User: What surface does this minibinder cover on its target, a DUF1194 domain-containing protein from Paracoccaceae?

Target: MIPCRKRPASRRIAGWGVCMRVDLMRGGILGTLGLSLVVGTQQVQACDLALVLAVDVSASISPTEYDLQMRGLADALLDPEISEALQANQAALTLVQWSGSSRQVVSIDWRRVLSEADMAGFSEMVNNTDRAWQIYSTAVGEALLFSDALFAEVPDCLRRVIDVSGDGLSNEGLKAHKARDEVVSRGTTINGLAIETSISGLTRYFEDAVTGGPGAFVETAETYASYPEAIRRKLLREVIKPAF

Starting binder: MEELKKRIFEKYKDSSDEREVTKAIQEEVFEYFMEELAKDGGGDPSELYDRFEDFMFEFFPEFFKEKKK

Structure prediction before any mutation:
Amino acid sequence: MIPCRKRPASRRIAGWGVCMRVDLMRGGILGTLGLSLVVGTQQVQACDLALVLAVDVSASISPTEYDLQMRGLADALLDPEISEALQANQAALTLVQWSGSSRQVVSIDWRRVLSEADMAGFSEMVNNTDRAWQIYSTAVGEALLFSDALFAEVPDCLRRVIDVSGDGLSNEGLKAHKARDEVVSRGTTINGLAIETSISGLTRYFEDAVTGGPGAFVETAETYASYPEAIRRKLLREVIKPAF
Amino acid sequence: MEELKKRIFEKYKDSSDEREVTKAIQEEVFEYFMEELAKDGGGDPSELYDRFEDFMFEFFPEFFKEKKK
């Protein structure tokens, strides 16, 4: 029964499958050809930037303010300079919503943005993202750790950047500055957008406790009305390589 | 710190809008700690941020638990 003959049905695993499976192991080298394509770990084109867009949806944020954030972000991604820079970086983008200590969700899975059509598609997905939660606390530490863990899905990207926006202080979960230090120690950069609608010193809090890593910065939006321009400035700084 | 907790609780315990209460408490606590930082002058600000986060993480759950009583 042995030898070659078979066995059948392939499922043969058996059955169908044993001689063919041997050939399939060699053809698994062919499928390694496909596996080389699927080692498509080699299919990961050069990626200069992986960017997690981490959007605060905690209880302090009104429905109108959520819409301003999402529209502002979607519009900024279509800015010609930002769009071209993301494509030149062969960037990977993902979108995360976060609020309380157990409330983090990937709203848009990792996407490579290699063309204008890719950028337009990602921007449309941002615009169509429904708010995940409305009533939970602000757990910055968990948001940072959750976001950093997503980079395991894009291991070949040179720069790992978390873009975190928020309008409030951390009030639940892990201490923000400790989570920030852990994330930064792994080689991730954290940039912040501080929305100073009720806390005028929020930029300093973000600088001291939330952001860090190579080239980290905080952009300030004085109100939600100024968020669209602030997120545009922030993304531009994140995606254009500094001359310095 | 117990004075700050009592003041905030008395001020907001009867408010019904949790979003506005959350914003108001955050602002008031932050202003308190920024005043303490200003008094500290040349001190180590990281210790103040540790105390700030300790306060926030302890007080916020307590406030909403007590308010619901």
């Amino acid at each position: 029964m042995i030898p070659c003959r078979k066995r059948p049905a392939s499922r043969r695993i058996a059955g169908w499958g044993v001689c063919m499976r041997v050939d399939l192991m060699r053809g698994g080298i062919l499928g390694t050809l496909g596996l080389s394509l699927v080692v498509g770990t080699q299919q990961v084109q050069a990626c200069d930037l992986a960017l997690v867009l981490a959007v605060d949806v905690s209880a302090s944020i009104s429905p109108t303010e959520y819409d301003l954030q999402m529209r502002g972000l979607a519009d900024a991604l279509l800015d010609p300079e930002i769009s071209e820079a993301l494509q030149a970086n062969q960037a990977a983008l993902t979108l995360v919503q976060w609020s309380g200590s157990s409330r983090q969700v990937v709203s848009i899975d990792w996407r490579r943005v290699l063309s204008e059509a890719d950028m337009a598609g990602f921007s449309e997905m941002v615009n169509n993202t429904d708010r995940a939660w409305q009533i939970y606390s602000t757990a910055v530490g968990e948001a940072l750790l959750f976001s950093d863990a997503l980079f395991a899905e894009v291991p070949d990207c040179l720069r790992r950047v978390i873009d975190v926006s928020g309008d409030g202080l951390s009030n639940e979960g892990l201490k923000a500055h400790k989570a920030r230090d852990e994330v930064v120690s792994r080689g991730t950069t954290i940039n912040g957008l501080a929305i100073e609608t009720s806390i005028s010193g929020l930029t300093r809090y973000f600088e001291d406790a939330v952001t860090g890593g190579p080239g980290a910065f905080v952009e300030t939006a004085e109100t939600y009305a100024s968020y669209p321009e602030a997120i545009r400035r922030k993304l531009l700084r994140e995606v254009i390589k500094p001359a310095f | 710190m117990e004075e700050l907790k009592k003041r905030i609780f008395e001020k907001y315990k009867d408010s019904s809008d949790e979003r506005e209460v959350t914003k108001a408490i955050q602002e008031e606590v932050f202003e308190y700690f920024m005043e303490e930082l200003a008094k500290d002058g040349g001190g180590d600000p990281s210790e103040l941020y540790d105390r700030f986060e300790d306060f926030m993480f302890e007080f916020f759950p307590e406030f909403f638990k007590e308010k619901k009583k």

Expert: The binder's second and third helices cover target loops around S60, L169 to K175 and I199, along with helical residues including H177, Y205 and D208. All structures and effects on binding here come from computation, not measurement.

User: What happens with Q to S at position 26 and F to T at position 60 of the binder?

Expert: The pair is predicted to be harmless. Binder Q26, in helix 2, hydrogen-bonds to the target's L169 backbone and touches I199, while F60, in helix 3, rests against target N171. The smaller replacements only graze these residues, suggesting those contacts are dispensable. The starting design stays.

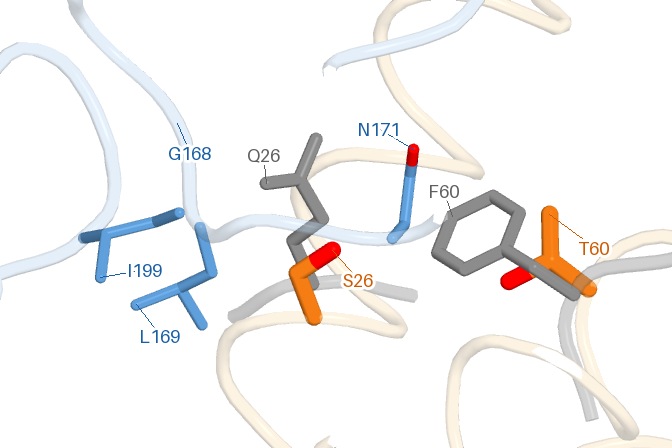
Q to S at position 26 and F to T at position 60 near target L169, N171 and I199, with old side chains gray, new ones orange and target residues blue. Throughout, dashed lines are the polar contacts of just the one model drawn; the text goes by what most predictions agree on, which may be fewer bonds.

User: And F to L at position 57 with F to H at position 60?

Expert: Predicted affinity is about level, so neither is kept. Binder F57, in helix 3, lies along the target loop from S170 to K175. The model cannot place this variant reliably, so what replaces that contact is unknown.

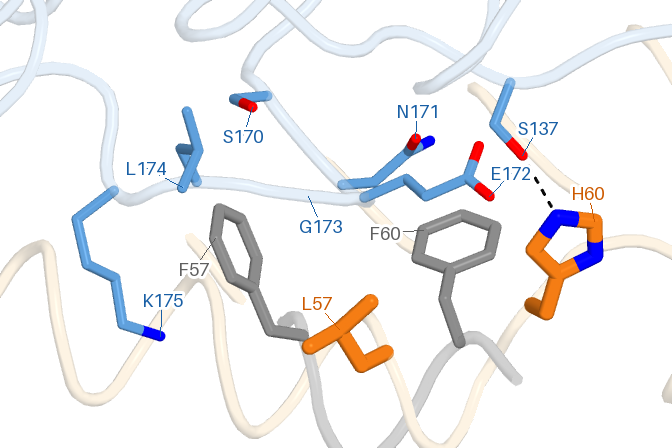
F to L at position 57 and F to H at position 60, beside target S170 to K175.

User: What about R to A at position 19, in helix 2?

Expert: This is predicted to be harmless, with no gain to keep. Binder R19 leans on target S60 and S62. The variant's pose is uncertain, but the long side chain seems unnecessary here.

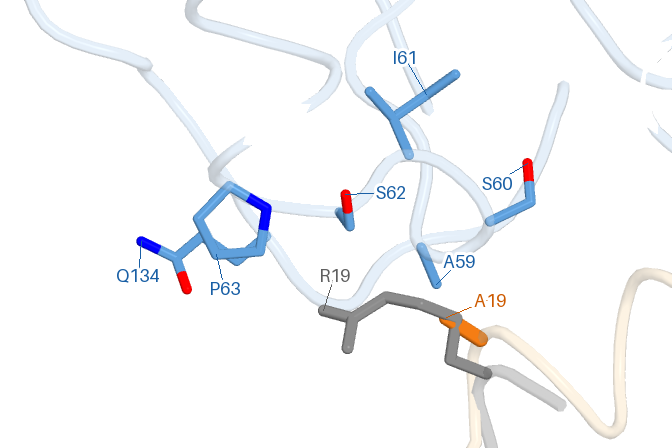
R to A at position 19, near target S60 and S62.

User: How do L to V at position 37 and F to Y at position 57 fare?

Expert: Predicted affinity falls. Binder L37, in helix 2, only brushes target R204, while tyrosine adds a hydroxyl to the ring facing the S170 to K175 loop. With no dependable pose, either replacement could be responsible.

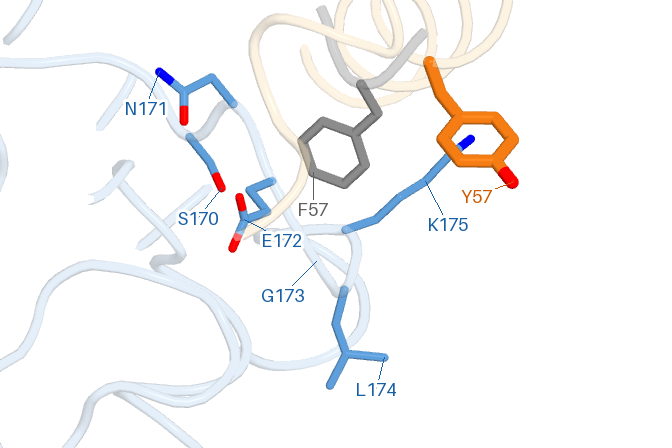
F to Y at position 57, overlaid on the earlier pose beside target S170 to K175.

User: What does R to E at position 19 do?

Expert: Predicted affinity hardly moves, and the starting design stays. The new contacts are unresolved, but tolerance of both alanine and a reversed charge suggests that target S60 and S62 ask little of this position.

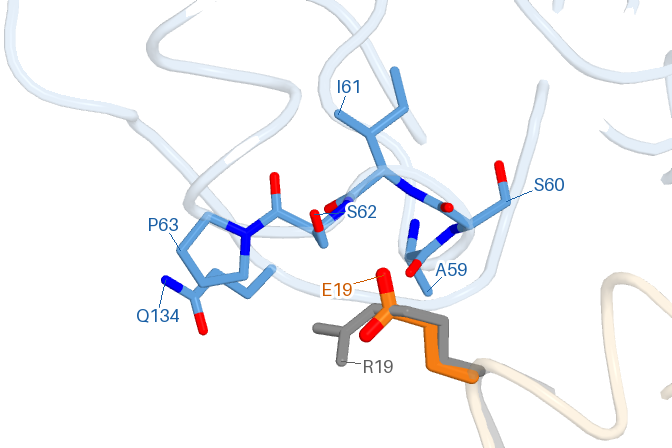
R to E at position 19, near target S60 and S62.

User: And D to R at position 54 with M to E at position 56, both in helix 3?

Expert: The variant is predicted to bind worse. Binder D54 forms a salt bridge with target K175, and M56 skims S170 and N171. Arginine could repel that lysine, though the pose is uncertain and the glutamate may also contribute.

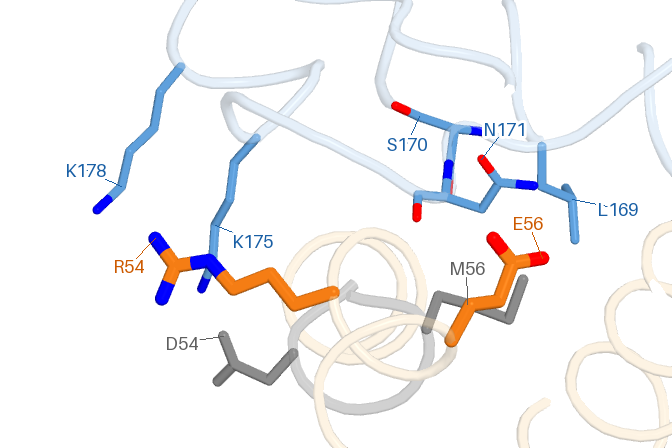
D to R at position 54 and M to E at position 56, overlaid on the earlier pose near target S170, N171 and K175.

User: What about F to Y at position 52, in helix 3?

Expert: This is expected to enhance affinity, and becomes the best design so far. Either ring sits against target L169, so the hydroxyl is added without losing that hydrophobic contact. Binder Y49 gains contact with target R204, while binder Q26 loses its hold on L169 and I199. These shifts do not clearly explain the gain.

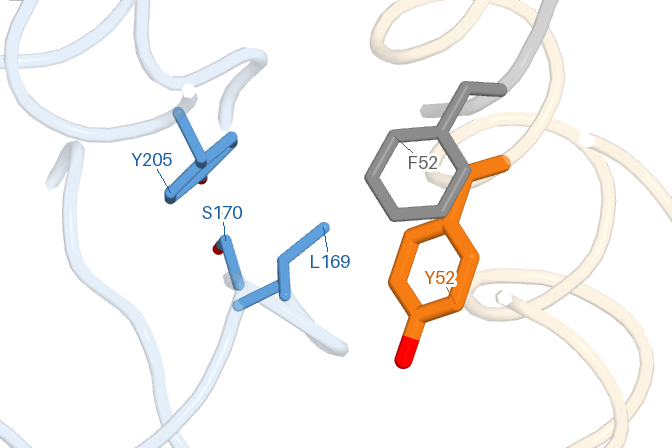
F to Y at position 52, near target L169, S170 and Y205.

User: With Y52 in place, what does E to Y at position 53 do?

Expert: Predicted affinity falls sharply. Binder E53, in helix 3, lies against target K175 and hydrogen-bonds to Y205. No trustworthy pose emerges, but a bulky, neutral ring plausibly suits this polar spot less than a carboxylate.

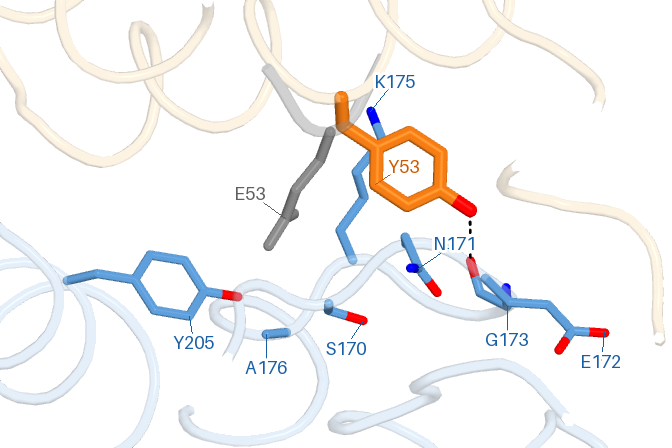
E to Y at position 53, near target K175 and Y205.

User: And E to Y at position 27 with F to M at position 60?

Expert: The pair is predicted to be harmful. Binder E27, in helix 2, only grazes target S198 and I199, and F60 meets N171. Without a reliable pose, the contacts leave the loss unexplained.

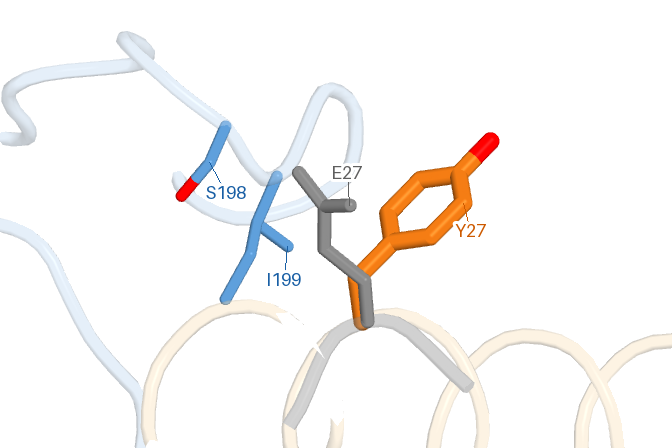
E to Y at position 27, near target S198 and I199.

User: What about D to Q at position 50, in helix 3?

Expert: This is expected to reduce affinity. In the best design so far, binder D50 forms a salt bridge with target K175. Neutral glutamine rests against H177 instead, and binder E53 also loses K175. The negative charge probably matters here.

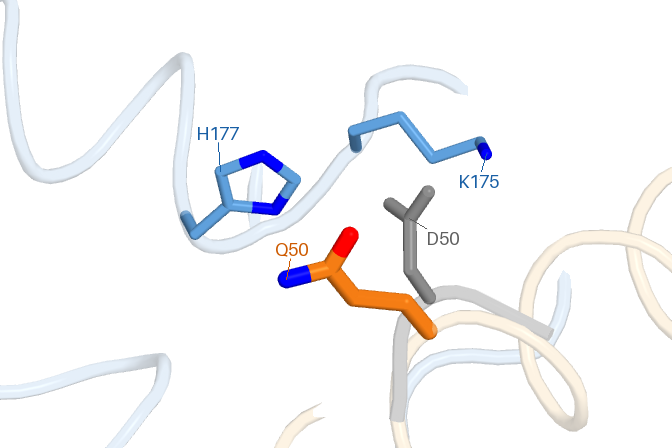
D to Q at position 50, near target K175 and H177.

User: How do Q to E at position 26 and E to D at position 27 fare?

Expert: The variant is less likely to bind, by the model. Binder E26 makes a hydrogen bond to target N171, which glutamine only brushed, and D27 stays as loosely against S198 and I199 as glutamate did. The contacts do not account for the drop.

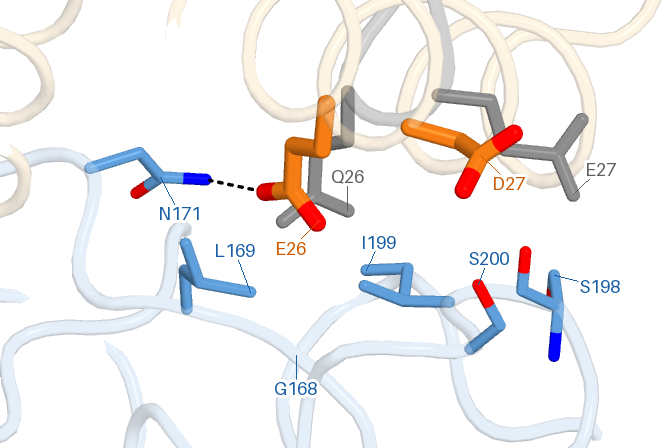
Q to E at position 26 and E to D at position 27, near target N171, S198 and I199.

User: What if E to Y at position 53 comes with F to G at position 57?

Expert: Predicted affinity falls, though less than with Y53 alone. The binder shifts, and Y53 lies along target S170 to E172 and K175, hydrogen-bonding to the G173 backbone, while G57 makes no lasting contact. The tyrosine may borrow space vacated by F57, but the old bond to target Y205 is gone.

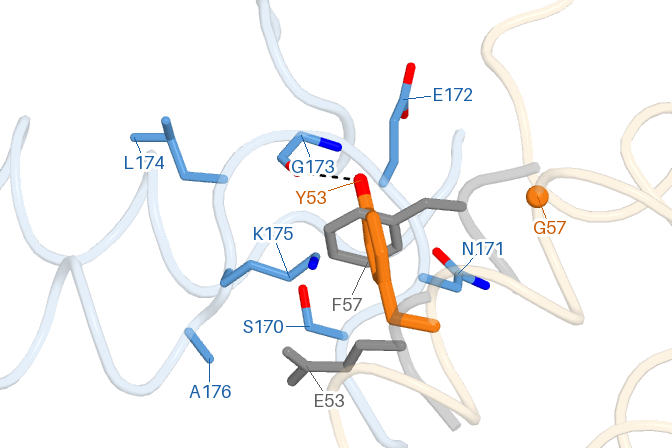
E to Y at position 53 and F to G at position 57, beside target S170 to A176.

User: And Q to M at position 26 with Y to K at position 49?

Expert: This is predicted to bind far worse. Binder Q26 has only glancing contacts, whereas Y49, in helix 3, lies against target R204, Y205 and D208. Losing that broad ring is the likelier cause, though the replacements are not separated and the pose is uncertain.

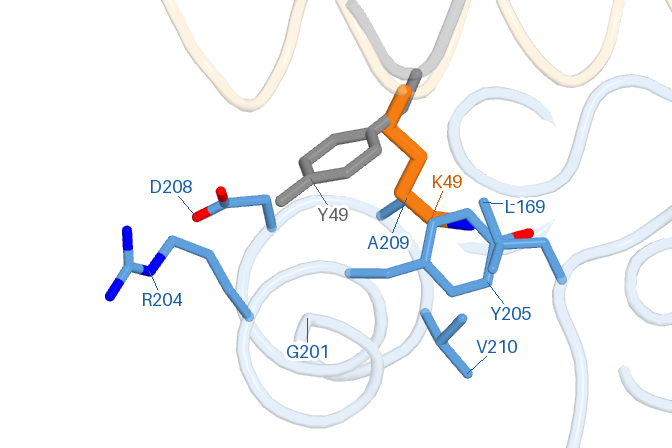
Y to K at position 49, overlaid on the earlier pose near target R204, Y205 and D208.

User: What about E to W at position 27 with F to Y at position 57?

Expert: The pair is expected to reduce affinity greatly, and the model finds no convincing pose. Tryptophan adds bulk near target S198 and I199, and tyrosine faces the S170 to K175 loop. Both variants with an aromatic at 27 lose ground, as do both with Y57, but neither feature appears alone.

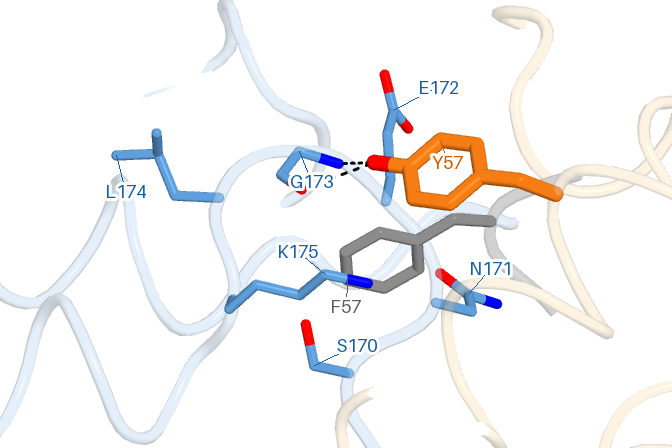
F to Y at position 57, beside target S170 to K175.

User: And M to L at position 34, in helix 2, with P to K at position 61, in helix 3?

Expert: Predicted affinity rises, and both join Y52 in the best design so far. Neither position holds a steady target contact before or after, so the effect may be indirect, perhaps because removing proline steadies the helix. Binder Q26 gains a hydrogen bond to target N171, and binder P45 and S46 reach D208 and H177, while binder D50 and E53 lose K175.

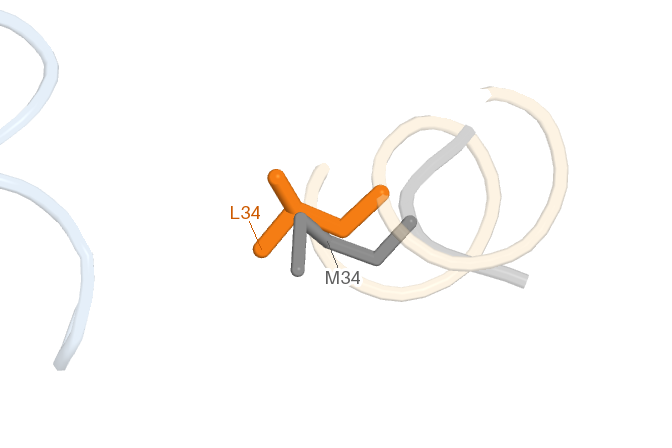
M to L at position 34, with no target residue close enough to draw.

User: What do S to N at position 46 and F to S at position 57 do, in helix 3?

Expert: Together they are predicted to be helpful, and both carry forward. Binder N46 keeps serine's contact with target H177. Binder F57 by now touches only target E172, whereas S57 makes a backbone-to-backbone hydrogen bond with N171. Binder E53 gains a bond to target S170, and binder R19 takes over from K23 in pairing with target E65. A smaller residue may let the helix approach the loop, but the credit cannot be divided.

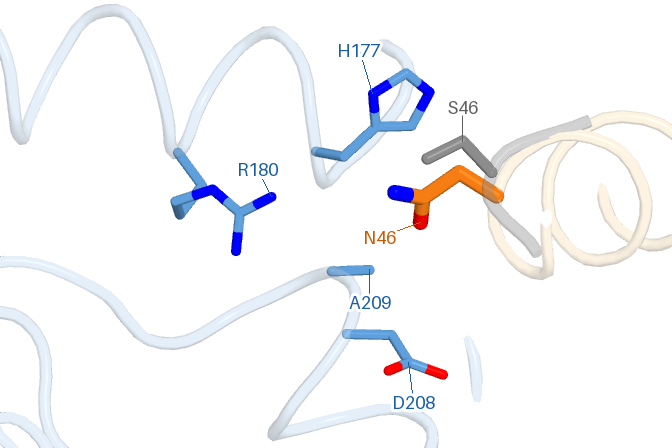
S to N at position 46, near target H177, R180 and D208.

User: And Q to S at position 26 with P to T at position 45, in helix 3?

Expert: Predicted affinity is essentially unchanged, so neither is kept. Binder S26 gives up the hydrogen bond to target N171, and T45 only skims D208, where proline made firmer contact. Neither interaction seems essential.

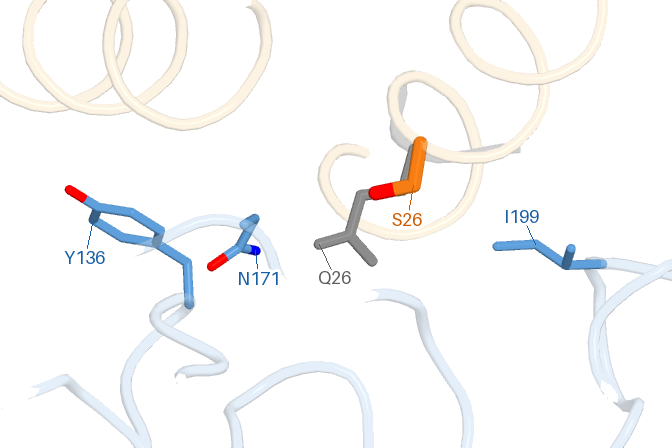
Q to S at position 26, near target Y136, N171 and I199.

User: Which design is best overall, and what does this target want?

Expert: The best carries L34, N46, Y52, S57 and K61. It is predicted to bind far better than the start, with a confidently modelled interface.

Final binder: MEELKKRIFEKYKDSSDEREVTKAIQEEVFEYFLEELAKDGGGDPNELYDRYEDFMSEFFKEFFKEKKK

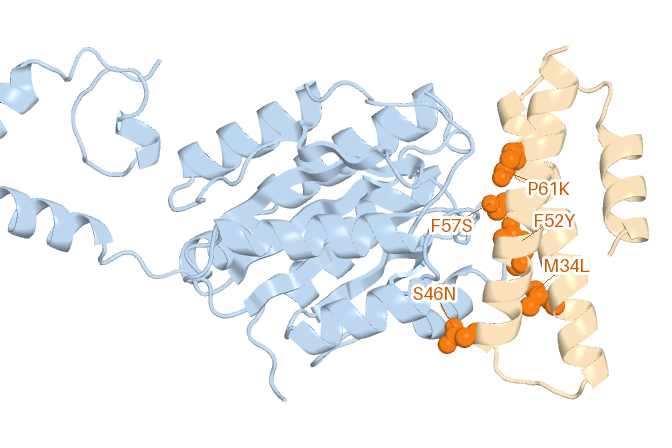
The final complex, with the target pale blue, the binder pale orange and side chains that differ from the start as orange spheres.

The predictions favor aromatic binder residues around target L169: Y52, Y49, which also reaches Y205 and hydrogen-bonds to D208, and F30, which is never varied. They favor acidic side chains along the polar loop, with binder E53 bonding to target S170 and G173, D50 to H177, and D54 pairing with K175. Serine at 57 with asparagine at 46, and leucine at 34 with lysine at 61, are favored as pairs.

Binder position 19 is tolerant, and 26 and 60 accept some smaller residues. The clearest things to avoid are tyrosine at 53 and glutamine at 50. On evidence from paired replacements only, the predictions also disfavor lysine at 49, arginine at 54, tyrosine at 57 and large rings at 27.